# Editing a nanobody against an Imm33-like domain-containing protein

The starting design was a 115-residue nanobody, modelled with all three of its binding loops (CDR1, CDR2 and CDR3) against an Imm33-like domain-containing protein from Chromobacterium. All structures and binding outcomes described here were computed, not measured.

Target sequence: MQNSQEQIEICQKYSSEIIAPDDGEMIAIALETIGQLPIRGIRTFKQDGDNISWFFYCGDFSEAPDFFKPMHLSHLNEYLPEVMKYLCLEPGYKFMVDPYGFEDVWKEI

Starting design: QLQLVESGGGLVQAGGSMRLSCAASRNFNNMKMGWHRQAPGKQRELVAKIFIGFTDYADSVKGRFTISRDNTKNTVYLQMNSLKVEDTAVYYCAAFVILTMQDYWGQGTQVTVSS

The predicted pose of the binder on its target:
């Protein structure tokens, strides 16, 4: 995936290394939450054999079975265009955003 | 707090089968779950993992081991078939909680495969 200027600027703003997702990487997304706010992302470290590092959901987290669904990263823009600028934040980062100017980005220690 | 308790280990002859269980103290619907093993003098290695319908296996166990889960019982299983002496190890259940990015480990169960 090619880095955009906005992706670079977000990483610089929050003192993150610029780490693009791997080609062919999958993401996990809570599809049934789309439309709720805030929009949330979590980038975890990939362990041996992992093909998912990014997790996205909106509104409240739920413990329901199948809350997260796998999706090819190439389809993410169709569902959550608002998160594309955060994709190069290094593992350990989380964010919450809304369309009214709220943005909270931090690294989980 | 998450507690993981492995069971089902023991002594088995080569070519035999064994099933390990890992009971979790609460549901793990949104956790990456897996099995690791450590043979004497070796580093701990991933054996199998499961998350939202994805499973993955170490090359050395593909076709012989199957990971599965029962969310109603908060239990993860490792079915081990066609066991070899080189499968002898302490087997650990592990969980990675996505929301907090925290790892949890069980205490391990010994599997010994005799020739």

Residues are numbered sequentially along each chain, not by an antibody scheme. In CDR1, Asn27, Asn29 and Asn30 lay along the target loop running from Phe61 to Phe68. The binder's Lys32 and Lys49 formed salt bridges with target Asp50, while its CDR2 residues Phe51, Ile52 and Phe54 covered a nonpolar patch that included target Phe55, Phe68 and Pro70. In CDR3, Phe96 met target Thr44, Ile98 met target Phe55, and Leu99 and Met101 lay by target Lys94. Each variant was made from the best design so far, called the parent sequence.

1. Introduced into the parent sequence, R26Y+N27V+L99H produced a loss in predicted binding. Two CDR1 positions gave up most of their contact with target Glu63. In CDR3, His99 kept the backbone hydrogen bond to target Lys94 and still met target Phe61, but lost leucine's contact with target Tyr57. A polar ring may suit this aromatic patch less well, although the CDR1 edits could also have been responsible.

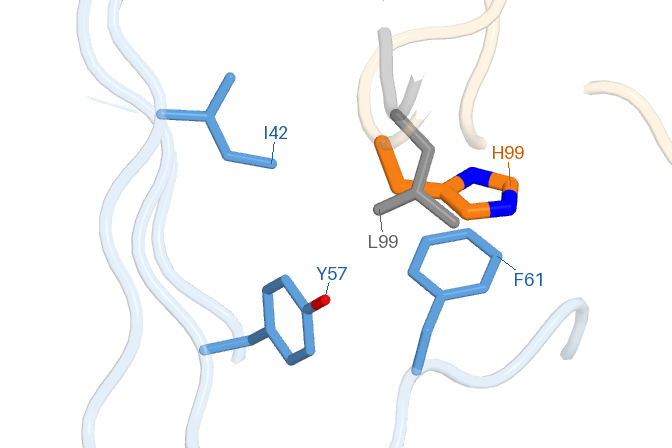
L99H beside target Ile42, Tyr57 and Phe61, with the old side chain in gray, the new one in orange and target residues in blue. Throughout, dashed lines are the polar contacts of just the one model drawn; only those that persist from model to model count as bonds in the text.

2. The binder was altered by N29F+F96I, and its predicted grip was greatly loosened. Its Asn29 had hydrogen-bonded to the backbone of target Glu63 and rested on target Pro65, while its Phe96 had covered target Thr44. The variant could not be placed reliably on the target. Losing either the polar amide or the flat ring might have been the cause.

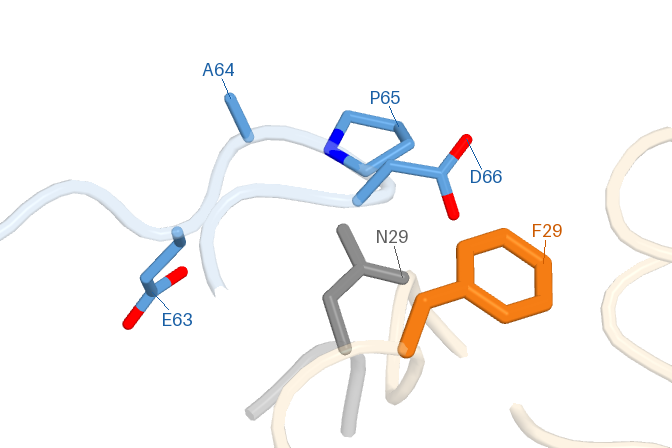
N29F beside target Glu63, Ala64, Pro65 and Asp66.

3. The F96Y variant's predicted affinity was higher than that of the parent sequence. Tyrosine preserved this CDR3 residue's contact with target Thr44 and added a hydrogen bond to the backbone of target Phe45. The extra hydroxyl probably supplied a polar anchor at no cost to packing. F96Y was carried forward.

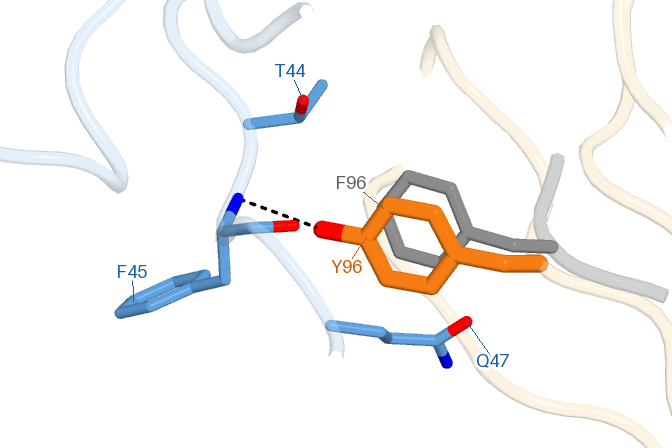
F96Y beside target Thr44, Phe45 and Gln47.

4. With F54S+M101N, binding was expected to decrease sharply. In the parent sequence, Phe54 rested on target Pro70, and Met101 lay among target Ile42, Thr44, Gly92, Lys94, Glu108 and Ile109. No dependable model of the complex emerged. Both edits put a small polar group in place of a larger nonpolar one, plausibly removing buried surface from CDR2 and CDR3 at once.

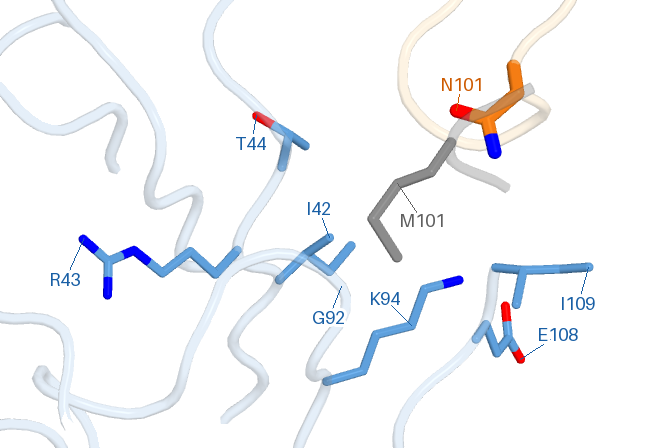
M101N among target Ile42, Thr44, Gly92, Lys94, Glu108 and Ile109.

5. For K32Q+Y96T+L99D, the predicted outcome was a large loss of affinity. The edits removed the charge that paired with target Asp50, the tyrosine that reached target Thr44 and Phe45, and the leucine that lay against target Tyr57 and Phe61. Aspartate would probably be costly to bury beside those rings, but the variant's position was uncertain and no single edit could be blamed.

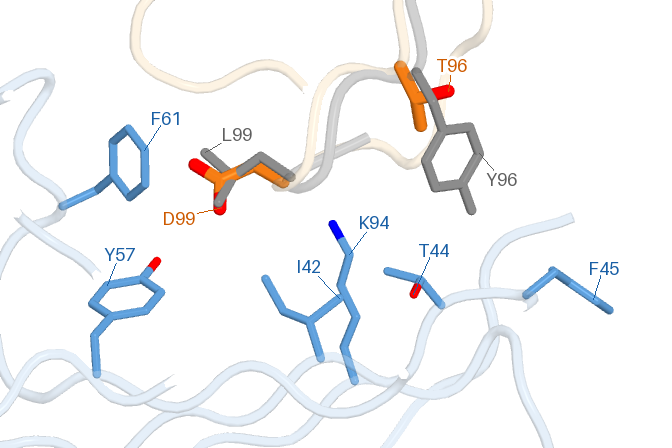
L99D and Y96T near target Thr44, Phe45, Tyr57 and Phe61.

6. Introducing F51Y+I98S gave much looser predicted binding. The binder's Phe51 and Ile98 had converged from CDR2 and CDR3 on target Phe55. Each edit brought a hydroxyl toward that nonpolar ring, and serine also removed bulk. This may have disrupted the hydrophobic cluster, though there was no reliable bound structure to confirm it.

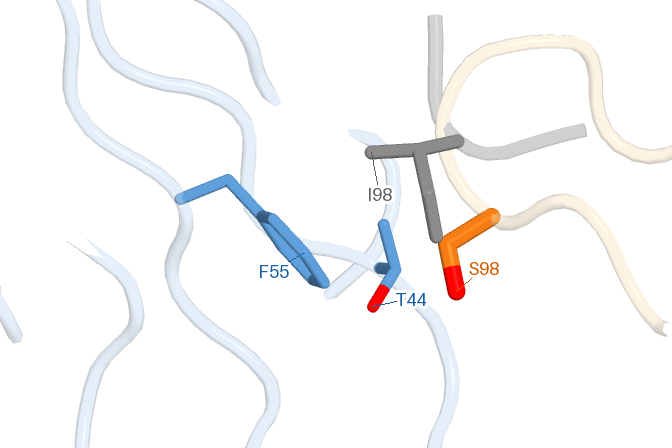
I98S beside target Thr44 and Phe55.

7. Placed in the parent sequence, N30Y produced a large loss in predicted binding. Asn30 of CDR1 had fitted against target Phe61 and Phe68 and hydrogen-bonded to the backbone of target Ser62. The variant found no convincing fit. Because the edit stood alone, it suggested that a large ring was a poor substitute for a compact polar group beside this loop.

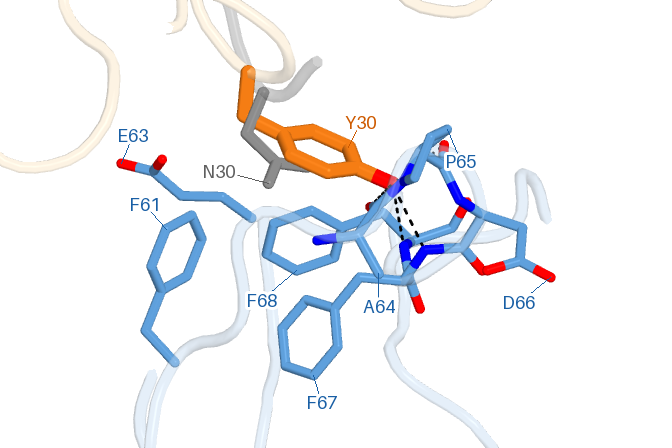
N30Y beside the target loop containing Phe61, Glu63, Pro65 and Phe68.

8. The binder was altered by N27W, which loosened its modelled grip. Its Asn27 had lain against target Glu63, whereas tryptophan made no lasting contact. The hydrogen bond from binder Asn30 to the backbone of target Ser62 also disappeared, so the bulky indole may have unsettled its CDR1 neighbours.

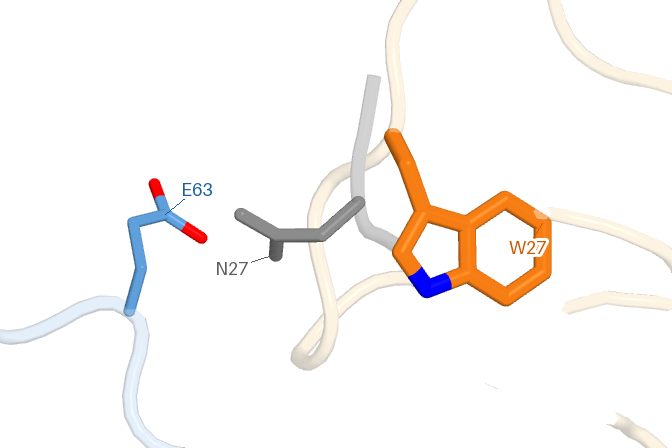
N27W beside target Glu63.

9. The F51V+F54I variant's computed affinity was far higher than that of the parent sequence. In CDR2, Val51 only grazed target Ile52 and Phe55, where phenylalanine had pressed on the latter, and Ile54 kept the contact with target Pro70. The gains appeared elsewhere. Binder Lys32 hydrogen-bonded to the backbone of target Ile52, and binder Leu46 and Lys49 settled against target Asp48 and Asp50, although contacts with target Gly49 and Ile42 were lost. Smaller side chains may have let the nanobody seat more closely. Both edits were carried forward.

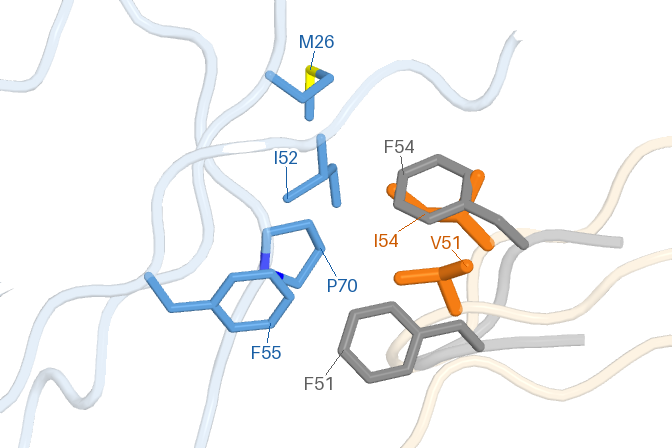
F54I and F51V near target Met26, Ile52, Phe55 and Pro70.

10. With N30S, binding was expected to stay about level with the parent sequence. Serine retained asparagine's contact with target Phe61 and formed a hydrogen bond to target Glu63. A second small polar residue thus seemed acceptable at this CDR1 position, but the new bond brought no clear advantage, and asparagine was kept.

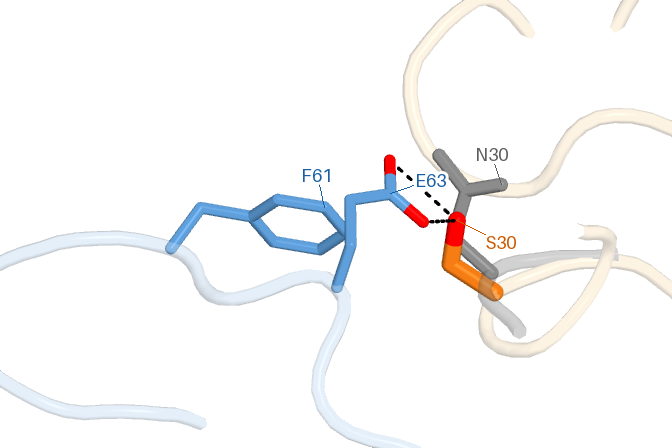
N30S beside target Phe61 and Glu63.

11. For T100S+M101F, the predicted outcome was little change in affinity. In CDR3, Thr100 had only brushed target Ile109, and serine made no persistent contact. Phe101 occupied the same site as the binder's methionine and also reached target Ile42. The site apparently accepted either large nonpolar side chain, and neither edit was adopted here.

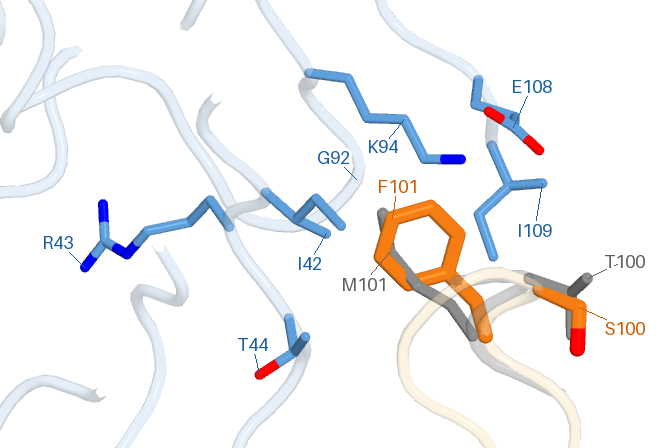
M101F and T100S near target Ile42, Thr44, Lys94 and Ile109.

12. Introducing N30S+M101F left predicted binding roughly steady. Binder Ser30 again hydrogen-bonded to target Glu63, while binder Phe101 gained target Ile42 but lost methionine's contact with target Phe45. Each edit preserved the general character of its position, which may explain the even result. The parent sequence was unchanged.

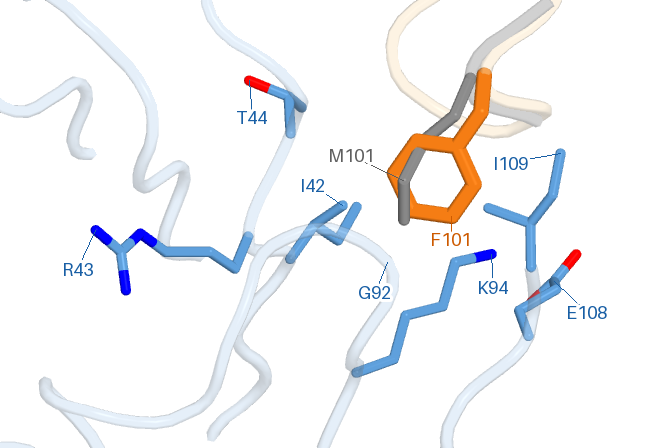
M101F among target Ile42, Thr44, Gly92 and Glu108.

13. Introduced together, N30Y+I52V+M101G produced a large loss in modelled binding. The binder's Tyr30 lay against target Phe61 and Glu63, and its Val52 exchanged contact with target Ala28 for target Phe55. Its Gly101, having no side chain, gave up all of methionine's contacts, and its Tyr96 lost touch with target Gln47. The emptied CDR3 site was a likely cost, but N30Y had already been harmful alone, and the effect of I52V could not be separated.

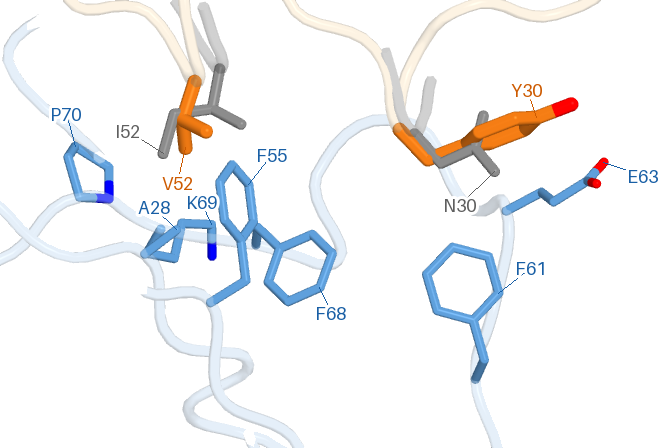
I52V and N30Y near target Ala28, Phe55, Phe61, Glu63 and Phe68.

14. The binder was altered by K32R, and its predicted hold was greatly weakened. Lys32 of CDR1 had joined a salt bridge to target Asp50 with hydrogen bonds to target Thr44 and the backbones of target Phe45 and Ile52. Arginine kept these bonds but lost the close packing against target Asp50 and Phe55. Elsewhere, contacts with target Phe68 and Gln47 were lost, while a salt bridge to target Glu63 and a contact with target Ile42 appeared. The broader guanidinium group may have fitted poorly, though the contacts did not explain so large a loss.

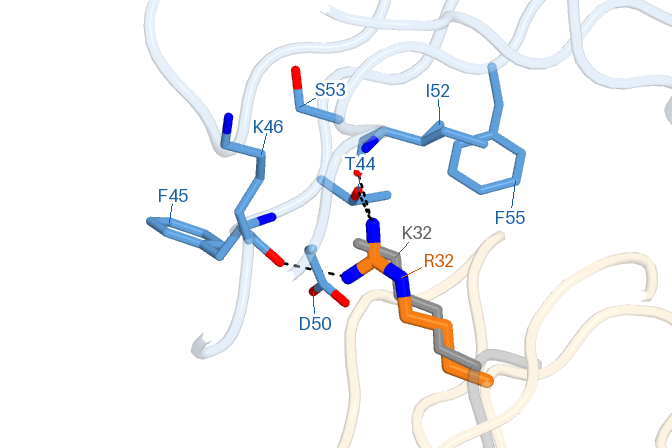
K32R among target Thr44, Phe45, Asp50, Ile52 and Phe55.

15. The M101F variant's predicted affinity was about the same as that of the parent sequence. The ring kept all of methionine's partners and added target Ile42, while binder Ile98 gained target Phe68. Methionine presumably filled the site well enough already, and it remained in place.

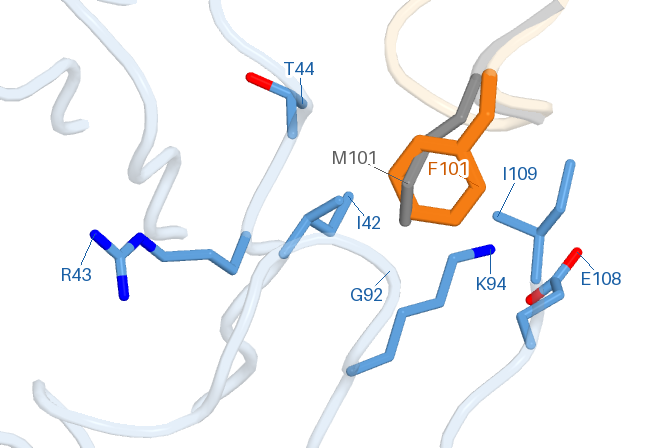
M101F among target Ile42, Gly92, Lys94 and Ile109.

16. With F28I+K49R+M101F, binding was expected to increase. Binder position 28, in CDR1, made no stable target contact before or after. In CDR2, Arg49 reproduced lysine's hydrogen bond to the backbone of target Asp48 and its contact with target Asp50. The binder's Phe101 traded target Phe45 for target Ile42, and its His36 newly touched target Asp48. Since M101F alone had been neutral, the gain probably involved the other edits or the combination, but the contacts offered no clear cause. All three were carried forward.

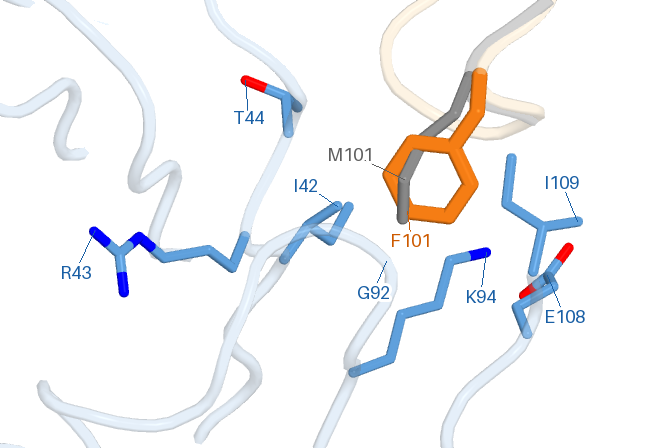
M101F among target Ile42, Thr44, Lys94 and Glu108.

17. For Y96F, the predicted outcome was a loss of affinity. Without the hydroxyl, this CDR3 ring still met target Thr44 but lost target Phe45 and Gln47, including the backbone hydrogen bond. Binder His36 also parted from target Asp48, and binder Ile98 from target Thr44. The reversal supported the earlier inference that the hydroxyl served as an anchor.

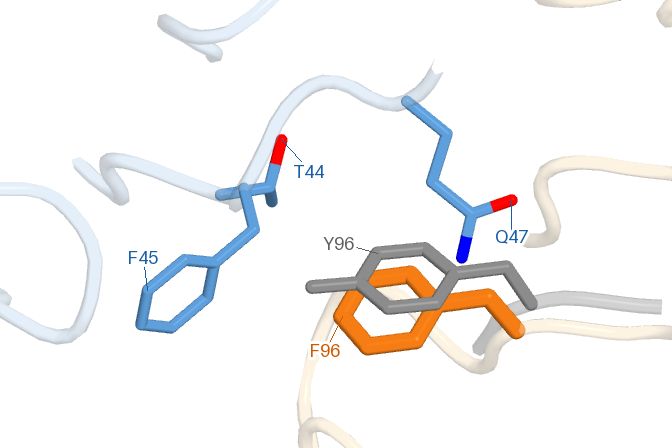
Y96F beside target Thr44, Phe45 and Gln47.

18. Introducing F101K gave far looser computed binding. The binder's Phe101 had nestled among target Ile42, Thr44, Gly92, Lys94, Glu108 and Ile109, and the variant could not be positioned with confidence. Although target Glu108 offered an opposite charge, the site seemed to need nonpolar bulk. Burying an amine near target Lys94 was probably unfavorable as well.

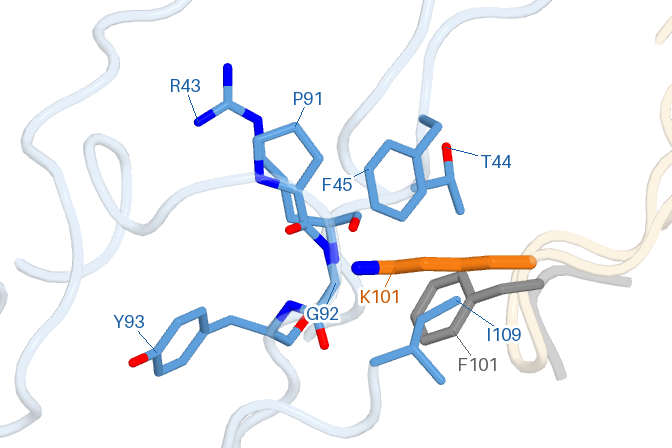
F101K laid onto the parent sequence's pose, near target Thr44, Phe45, Gly92 and Ile109.

19. Introduced into the parent sequence, I52V+D56R produced a gain in predicted binding. In CDR2, Val52 retained target Ala28, Ile52, Phe68 and Pro70 and added target Phe55 and Lys69. Binder Arg56 reached target Gly49, where aspartate had made no regular contact. Binder Asn27 gained a hydrogen bond to the backbone of target Glu63, while binder His36 lost its packing against target Asp48. Valine may have allowed closer seating, and a positive charge may have suited the acidic loop around target Gly49, but neither edit was tested alone. Both were kept.

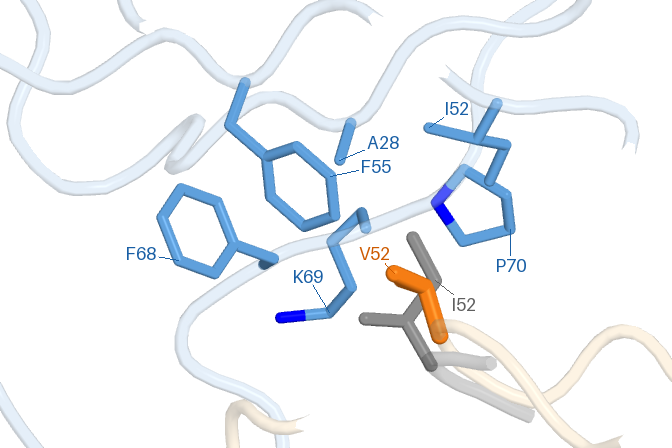
I52V among target Ala28, Ile52, Phe55, Phe68, Lys69 and Pro70.

The best design overall was variant 19, which carried F28I+K49R+F51V+I52V+F54I+D56R+F96Y+M101F. It was predicted to bind far better than the starting design, and its interface was modelled with confidence.

Final design: QLQLVESGGGLVQAGGSMRLSCAASRNINNMKMGWHRQAPGKQRELVARIVVGITRYADSVKGRFTISRDNTKNTVYLQMNSLKVEDTAVYYCAAYVILTFQDYWGQGTQVTVSS

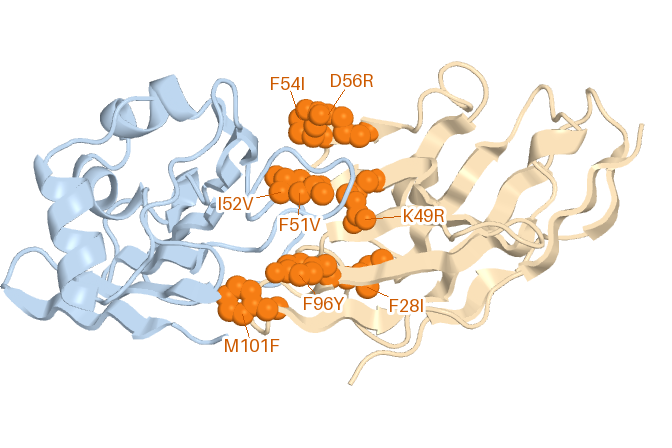
The whole final complex, with the target in pale blue, the binder in pale orange and the side chains that differ from the start as orange spheres.

Against this target, the predictions favor a precise polar centre flanked by nonpolar packing. At the centre, the binder's Lys32 ties target Asp50 to Thr44 and the nearby backbone, and its Tyr96 bonds to the backbone of target Phe45. In CDR2, they favor compact branched residues at 51, 52 and 54 over the patch formed by target Ile52, Phe55 and Pro70, with basic residues at binder positions 49 and 56 facing the acidic loop, although these preferences rest on combined edits. In CDR3, they favor keeping Ile98 and Leu99 against the target's aromatic rings and filling position 101 with methionine or phenylalanine. Along the target's Glu63 loop, they favor small polar CDR1 residues, with asparagine at 27 and 29 and asparagine or serine at 30. The binder edits to avoid, by the same predictions, are large rings at 27 or 30, arginine at 32, removal of the hydroxyl at 96 and lysine at 101, and probably also small or polar replacements at 98, 99 and 101.